# A nanobody against a cyanobacterial Fis family regulator

The binder covers a mostly helical surface on a Fis family transcriptional regulator from Cyanophyceae. A short loop leads into one helix and another lies nearby, together presenting a mix of hydrophobic, polar and acidic side chains.

Target sequence: MSPSSQFEVKFTLAIHNLPEASKQEAEAKAKEAYVMTLLRQGSISTGKAASLLEISRLEILSLMGQYNISVFPEQTQEELAQEVAETLQVLETYNP

Starting nanobody, numbered sequentially rather than by an antibody scheme: QVQLQESGGGLVQAGGSLRLSCAVSGINFFMALMYWYRQAPGKQRELVAIILINGIIYYADSAKGRFTISRDNTKNTVYLQMDNLKPEDTAVYYCNAERNKRHYWGQGTQVTVSS

Here is the predicted structure of the unmutated complex.
Amino acid sequence: MSPSSQFEVKFTLAIHNLPEASKQEAEAKAKEAYVMTLLRQGSISTGKAASLLEISRLEILSLMGQYNISVFPEQTQEELAQEVAETLQVLETYNP
Amino acid sequence: QVQLQESGGGLVQAGGSLRLSCAVSGINFFMALMYWYRQAPGKQRELVAIILINGIIYYADSAKGRFTISRDNTKNTVYLQMDNLKPEDTAVYYCNAERNKRHYWGQGTQVTVSS
Repeated sequence: MSPSSQFEVKFTLAIHNLPEASKQEAEAKAKEAYVMTLLRQGSISTGKAASLLEISRLEILSLMGQYNISVFPEQTQEELAQEVAETLQVLETYNP
Repeated sequence: QVQLQESGGGLVQAGGSLRLSCAVSGINFFMALMYWYRQAPGKQRELVAIILINGIIYYADSAKGRFTISRDNTKNTVYLQMDNLKPEDTAVYYCNAERNKRHYWGQGTQVTVSS
């Protein structure tokens, strides 16, 4: 997707003295809901949704369950197999 | 700091049972995908089981029917119940948490199954 196809999602809320931590948490959840709504509509793929949220393919399949978006068994098994292959690389706590 | 600490390993006779625990801190446990792996001497680390945030569970063929993965989000803990243990289950068992594409490993707990 080229830079000319990007868009910004922005809204202004008249809320006084909102703690920064609350604002950051709310913003993260808003982005998640927006992306998952596009996924539910079929406007983007599961792979695109994972990319936009900066999470793994398995994480997006898990998240789809929370949003009651259908996950086919074939997709789940394929994404799981890929995640396993990716997780076998580093033993940080094992090799100090 | 993300920390994973396994416990519950030990020496057990074939046919016995053990319950492993992995306590997790420093991440949002509710949103983490949890894994159990094991590594026997001289072998590659292999997947044992996975539990997703929505409760979907997968087992490796070697674990099906004998091992049960579960999670308790109120205690930030994942478990591996191992029944009908065999000498070939002897390994160091590791838990792993995945969050935002990152993987965090515990130091492992030794399970030894004598014949």

All structures and shifts in binding described here come from computation, not measurement. Each variant is made from, and compared with, the best design so far, called the parent sequence.

## CDR1 and CDR2 near the target's S62

Do M31→L and I53→Y together bring about stronger binding than the parent sequence shows?

No, predicted binding weakens sharply. In the parent, CDR1's M31 only grazes target L63 and Q66, while CDR2's I53 rests against target S62 and Q66 and makes a backbone hydrogen bond to S62. The variant has no reliable docked position. Tyrosine may crowd the helix, but neither change is tested alone.

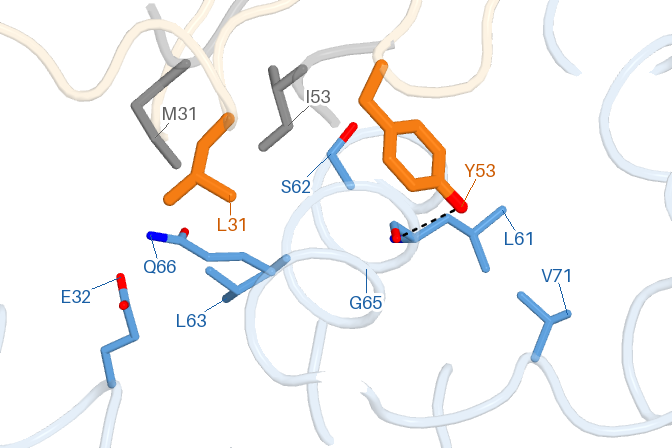
I53→Y and M31→L near target S62, L63 and Q66, with old side chains gray, new ones orange and target residues blue. Dashes in these pictures mark polar contacts in a single prediction; only those that persist from model to model count as bonds in the text.

How does binding shift, if at all, with N54→R?

It is predicted to shift far downward. The binder's N54 hydrogen-bonds to the backbone of target S62, and with arginine the model cannot settle on a complex. A flexible, charged side chain may suit this uncharged patch poorly.

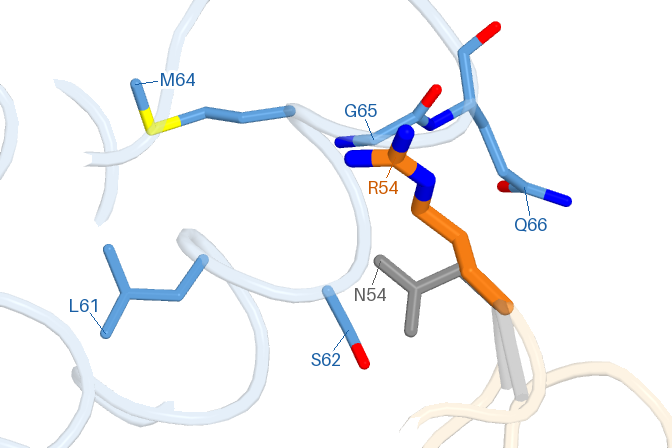
N54→R, overlaid on the parent's pose, beside target S62, G65 and Q66.

## CDR3 and the neighbouring loops

Which binds the target more tightly, the E98→D variant or the parent sequence?

The parent, by a wide predicted margin. CDR3's E98 hydrogen-bonds to target S56 and lies against target E59, despite the like charges of that residue and target E83. No dependable pose emerges with aspartate, which keeps the charge but, one carbon shorter, may fall short of S56.

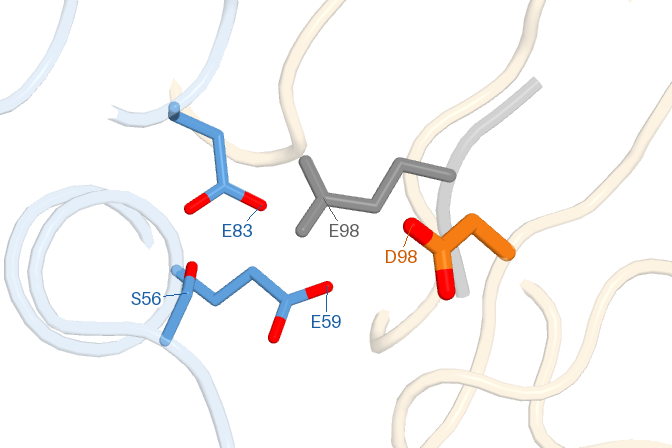
E98→D among target S56, E59 and E83.

How would you describe the impact of L33→F with Y58→E?

Strongly negative, the prediction says. The binder's L33, in CDR1, nestles against target L58 and E59, and its Y58, in CDR2, covers target L80. The variant cannot be placed with confidence. Either extra bulk at 33 or a charge facing leucine could be responsible.

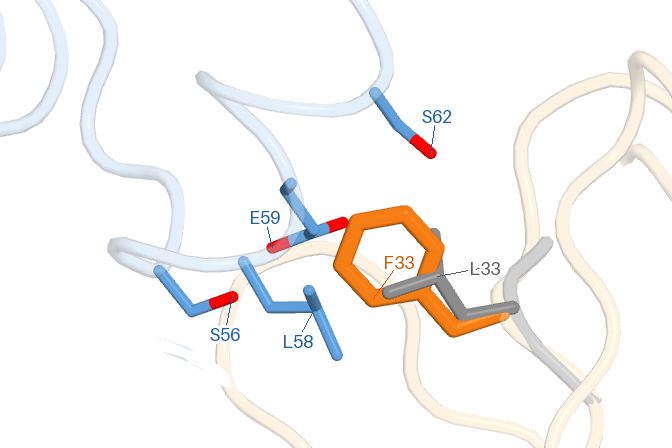
L33→F, overlaid on the parent's pose, near target L58, E59 and S62.

If only variants that improve binding are worth making, does F30→R with K101→Y qualify?

It doesn't; predicted binding drops steeply. CDR1's F30 merely brushes target Q66, whereas CDR3's K101 runs along target E54, I55 and S56, with a backbone hydrogen bond to target E59. No convincing complex forms. Losing lysine in these acidic surroundings is a plausible cause, though the changes are not separated.

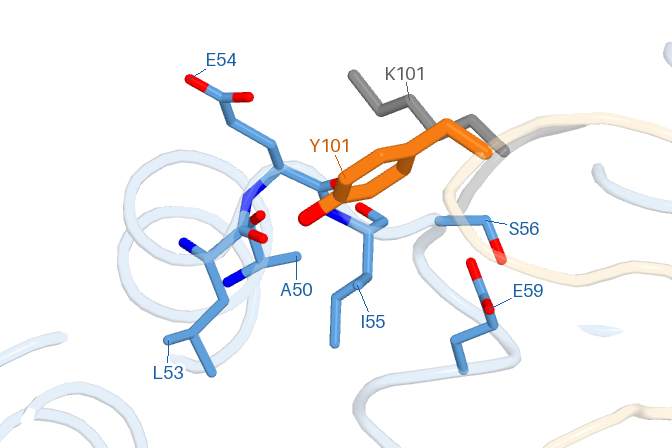
K101→Y, overlaid on the parent's pose, beside target E54, I55, S56 and E59.

Does E98→Y bring about stronger binding?

No, computed binding is far weaker. Tyrosine removes the binder's negative charge near target E59 and E83, yet the docking becomes uncertain. A rigid ring probably cannot reproduce glutamate's hydrogen bond to target S56.

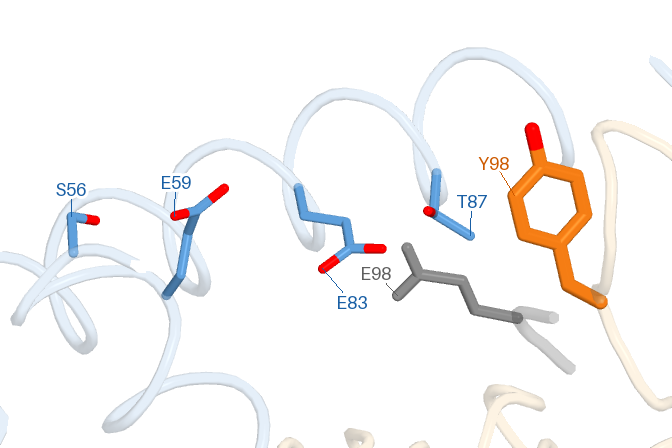
E98→Y near target S56, E59, E83 and T87.

Which way, if any, does F30→I move binding?

Predicted binding hardly moves. The binder trades a glancing touch on target Q66 for no consistent contact, which suggests that this phenylalanine contributes little. The parent sequence stays.

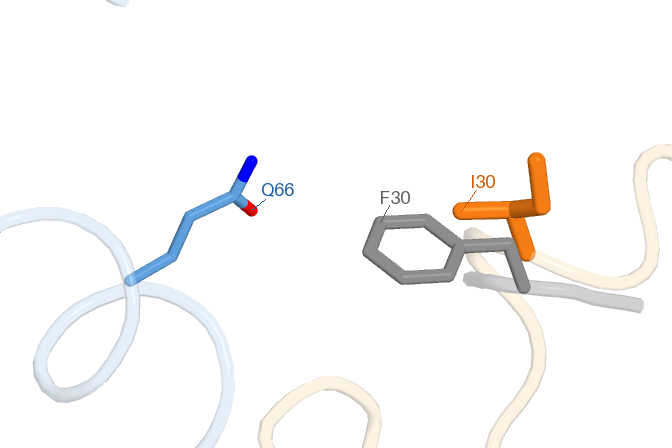
F30→I near target Q66.

Compare the N100→F variant with the parent sequence: which binds more tightly?

The variant, according to the prediction. CDR3's N100 offers just a backbone hydrogen bond to target E59. Phenylalanine keeps it and also leans on target I55, likely burying hydrophobic surface that asparagine leaves unused. The binder's Y35 also gains contact with target L58. This variant becomes the parent sequence.

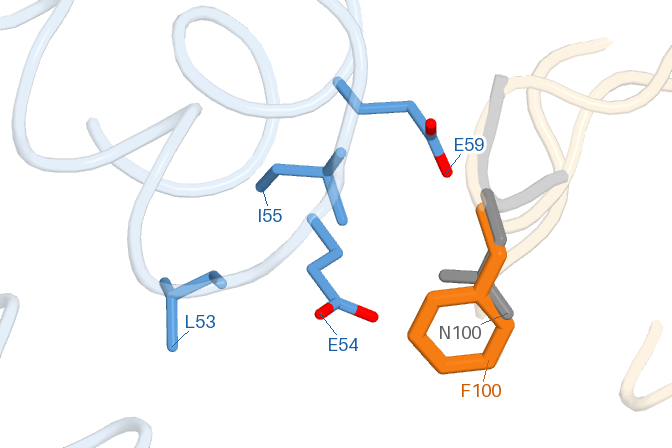
N100→F beside target I55 and E59.

What impact does E98→D have now that the binder carries F100?

A large negative one is predicted again. The parent's E98 still bonds to target S56, and shortening it again leaves no trustworthy pose. The added contact nearby apparently cannot compensate.

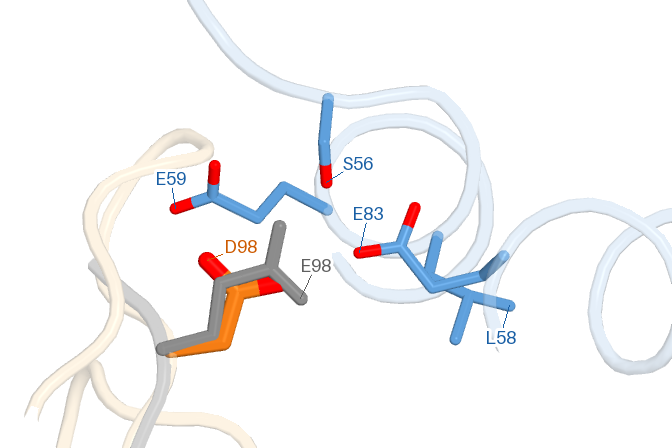
E98→D, overlaid on the parent's pose, among target S56, L58, E59 and E83.

## The CDR2 face and the acidic patch

Does I53→A with I56→F qualify as an improvement?

It qualifies; predicted binding goes up. In CDR2, alanine gives up isoleucine's side-chain contact with target S62 but keeps the backbone hydrogen bond. I56 has no consistent partner, whereas F56 reaches target A81 and V84, a nonpolar patch suited to a ring. The binder's M31 also meets target Q66 and its N54 gains a backbone hydrogen bond to S62, while its Y35 leaves target L58. The credit cannot be divided, and both changes enter the parent sequence.

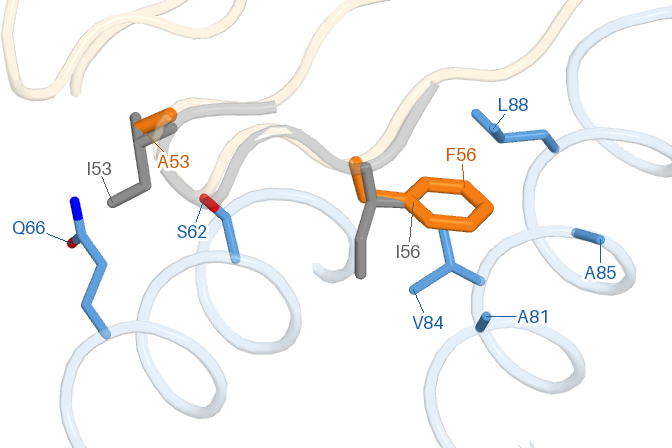
I53→A and I56→F near target S62, A81 and V84, with the old binder overlaid on the new pose.

Does E98→L strengthen binding over this parent sequence?

No, modelled binding weakens. The binder's leucine touches target E59 and E83 without charge repulsion, and its Y58 picks up target T76. However, the hydrogen bond to target S56 disappears, and it seems to be worth more than those gains.

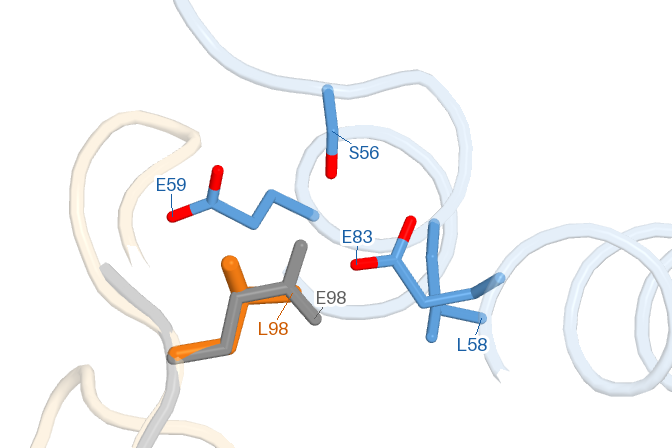
E98→L among target S56, E59 and E83, with the old binder overlaid on the new pose.

How does binding shift with L33→Y and A53→H together?

It shifts steeply downward in the prediction. The parent's L33 sits against target L58 and E59, and its A53 bonds through the backbone to target S62. With rings at both positions, no credible arrangement is found. Crowding would fit the earlier results with F33 and Y53, but each of those also comes with a second change.

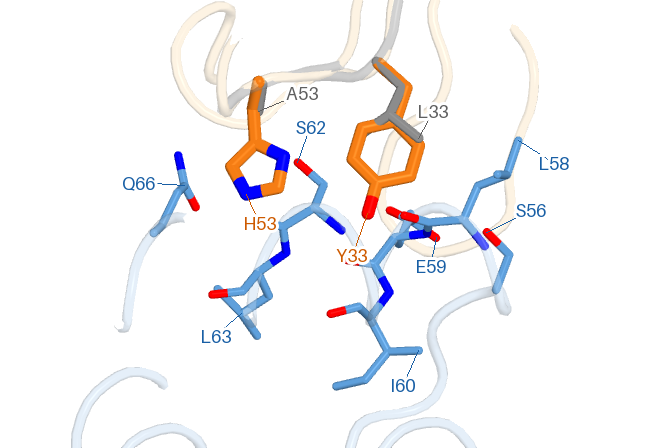
L33→Y and A53→H, overlaid on the parent's pose, near target L58, E59 and S62.

Which binds more tightly, the N54→Y variant or the parent sequence?

The variant is expected to. The binder's N54 touches target S62 and G65 and has a backbone hydrogen bond to S62. Tyrosine loses that bond but spreads across S62, G65 and Q66 of the target, while framework Y37 gains target V84. Glycine plausibly leaves room for a flat ring. Arginine's result in the starting design may therefore reflect charge or shape more than size. Y54 joins the parent sequence.

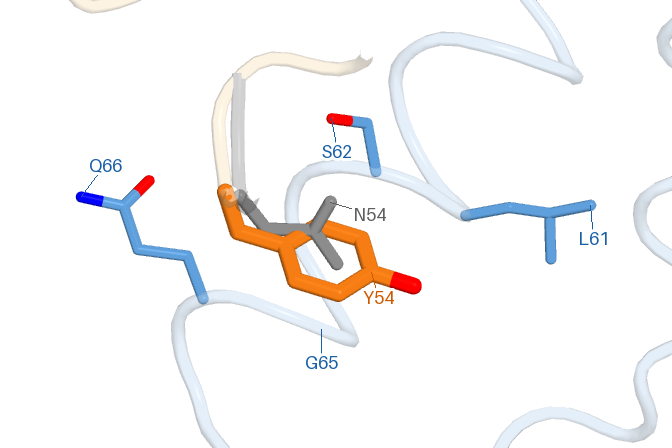
N54→Y beside target S62, G65 and Q66, with the old binder overlaid on the new pose.

How would you describe the impact of E98→L with Y54 in place?

Heavily negative, by prediction. Leucine touches target E59 and E83, as glutamate does here, but again cannot bond to target S56. The binder's framework also loosens, with Y37 leaving target V84 and R45 leaving target L88. That hydrogen bond may help position the whole nanobody.

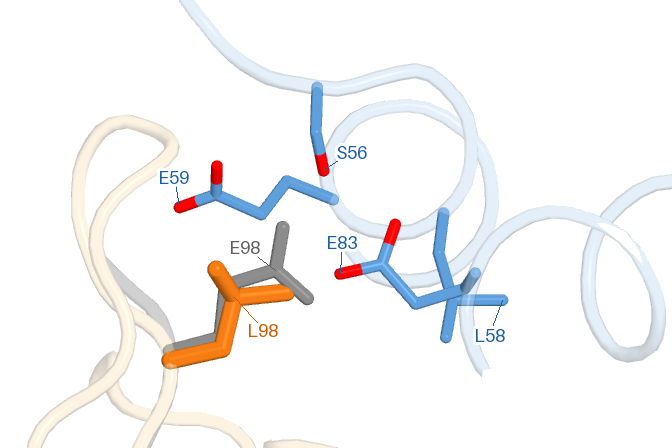
E98→L near target S56, L58, E59 and E83.

On a budget that covers only improvements, does L52→F qualify?

It doesn't; computed binding falls a long way. CDR2's L52 fits against target L58 and S62. Phenylalanine keeps S62 but exchanges L58 for target L61 and V84, and the binder's Y37 and R45 lose target V84 and L88. The larger ring probably pushes the partners out of register.

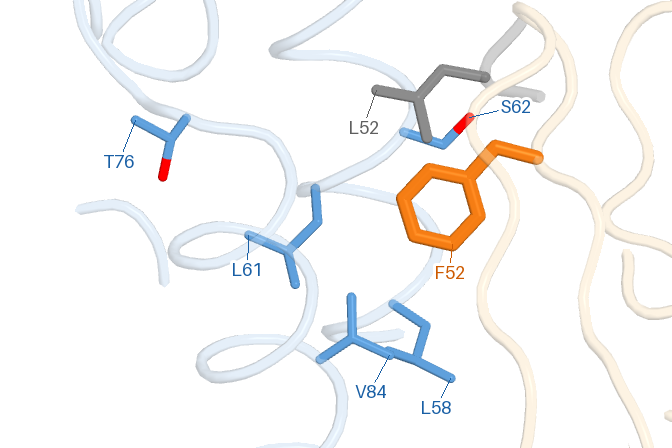
L52→F among target L58, L61, S62 and V84.

Do Y58→F and K101→Q together bring about stronger binding?

No, predicted binding is much weaker. The binder's F58 still covers target L80. Its Q101 keeps lysine's contacts with target E54, I55, S56 and E59 and adds a hydrogen bond to the E54 backbone. Elsewhere, binder Y35 gains target L58 and binder Y54 loses target S62. These contacts do not explain so large a drop; the missing positive charge or the missing hydroxyl could matter.

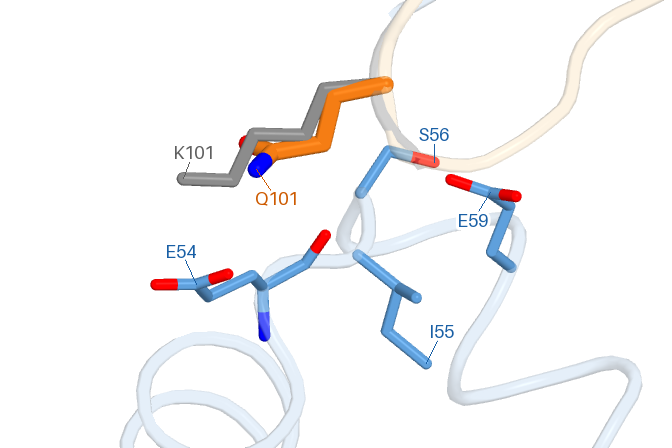
K101→Q beside target E54, I55, S56 and E59.

## The interface as a whole

The best design carries I53→A, N54→Y, I56→F and N100→F. It is predicted to bind far better than the starting nanobody, with a confidently modelled interface.

Final sequence: QVQLQESGGGLVQAGGSLRLSCAVSGINFFMALMYWYRQAPGKQRELVAIILAYGFIYYADSAKGRFTISRDNTKNTVYLQMDNLKPEDTAVYYCNAERFKRHYWGQGTQVTVSS

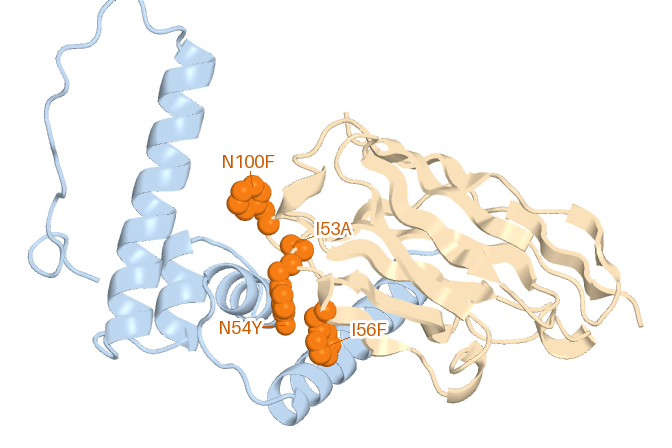
The final complex, with the target pale blue, the binder pale orange and the changed side chains as orange spheres.

Against this target, the predictions favor a polar anchor with hydrophobic contacts around it. Glutamate at binder position 98 bonds to target S56 and outperforms aspartate, tyrosine and leucine despite its acidic neighbours. Beside it, the binder's R99 forms a salt bridge with target E59, and its H103 hydrogen-bonds to target E83 and T87. The binder's framework meets target V84, T87, L88 and L91.

Aromatic rings are favored at binder position 100, against target I55, and at 54, over target G65. Phenylalanine at 56 is favored together with alanine at 53, though its partner varies and is target T76 in the final model. Binder position 30 accepts isoleucine with little effect.

The predictions argue for keeping leucine at 52 against target L58, and for avoiding phenylalanine there, arginine at 54 and each tested replacement of E98. With less certainty, since the evidence comes from paired changes, they favor keeping the binder's L33, Y58 and K101 and avoiding rings at 33 and 53.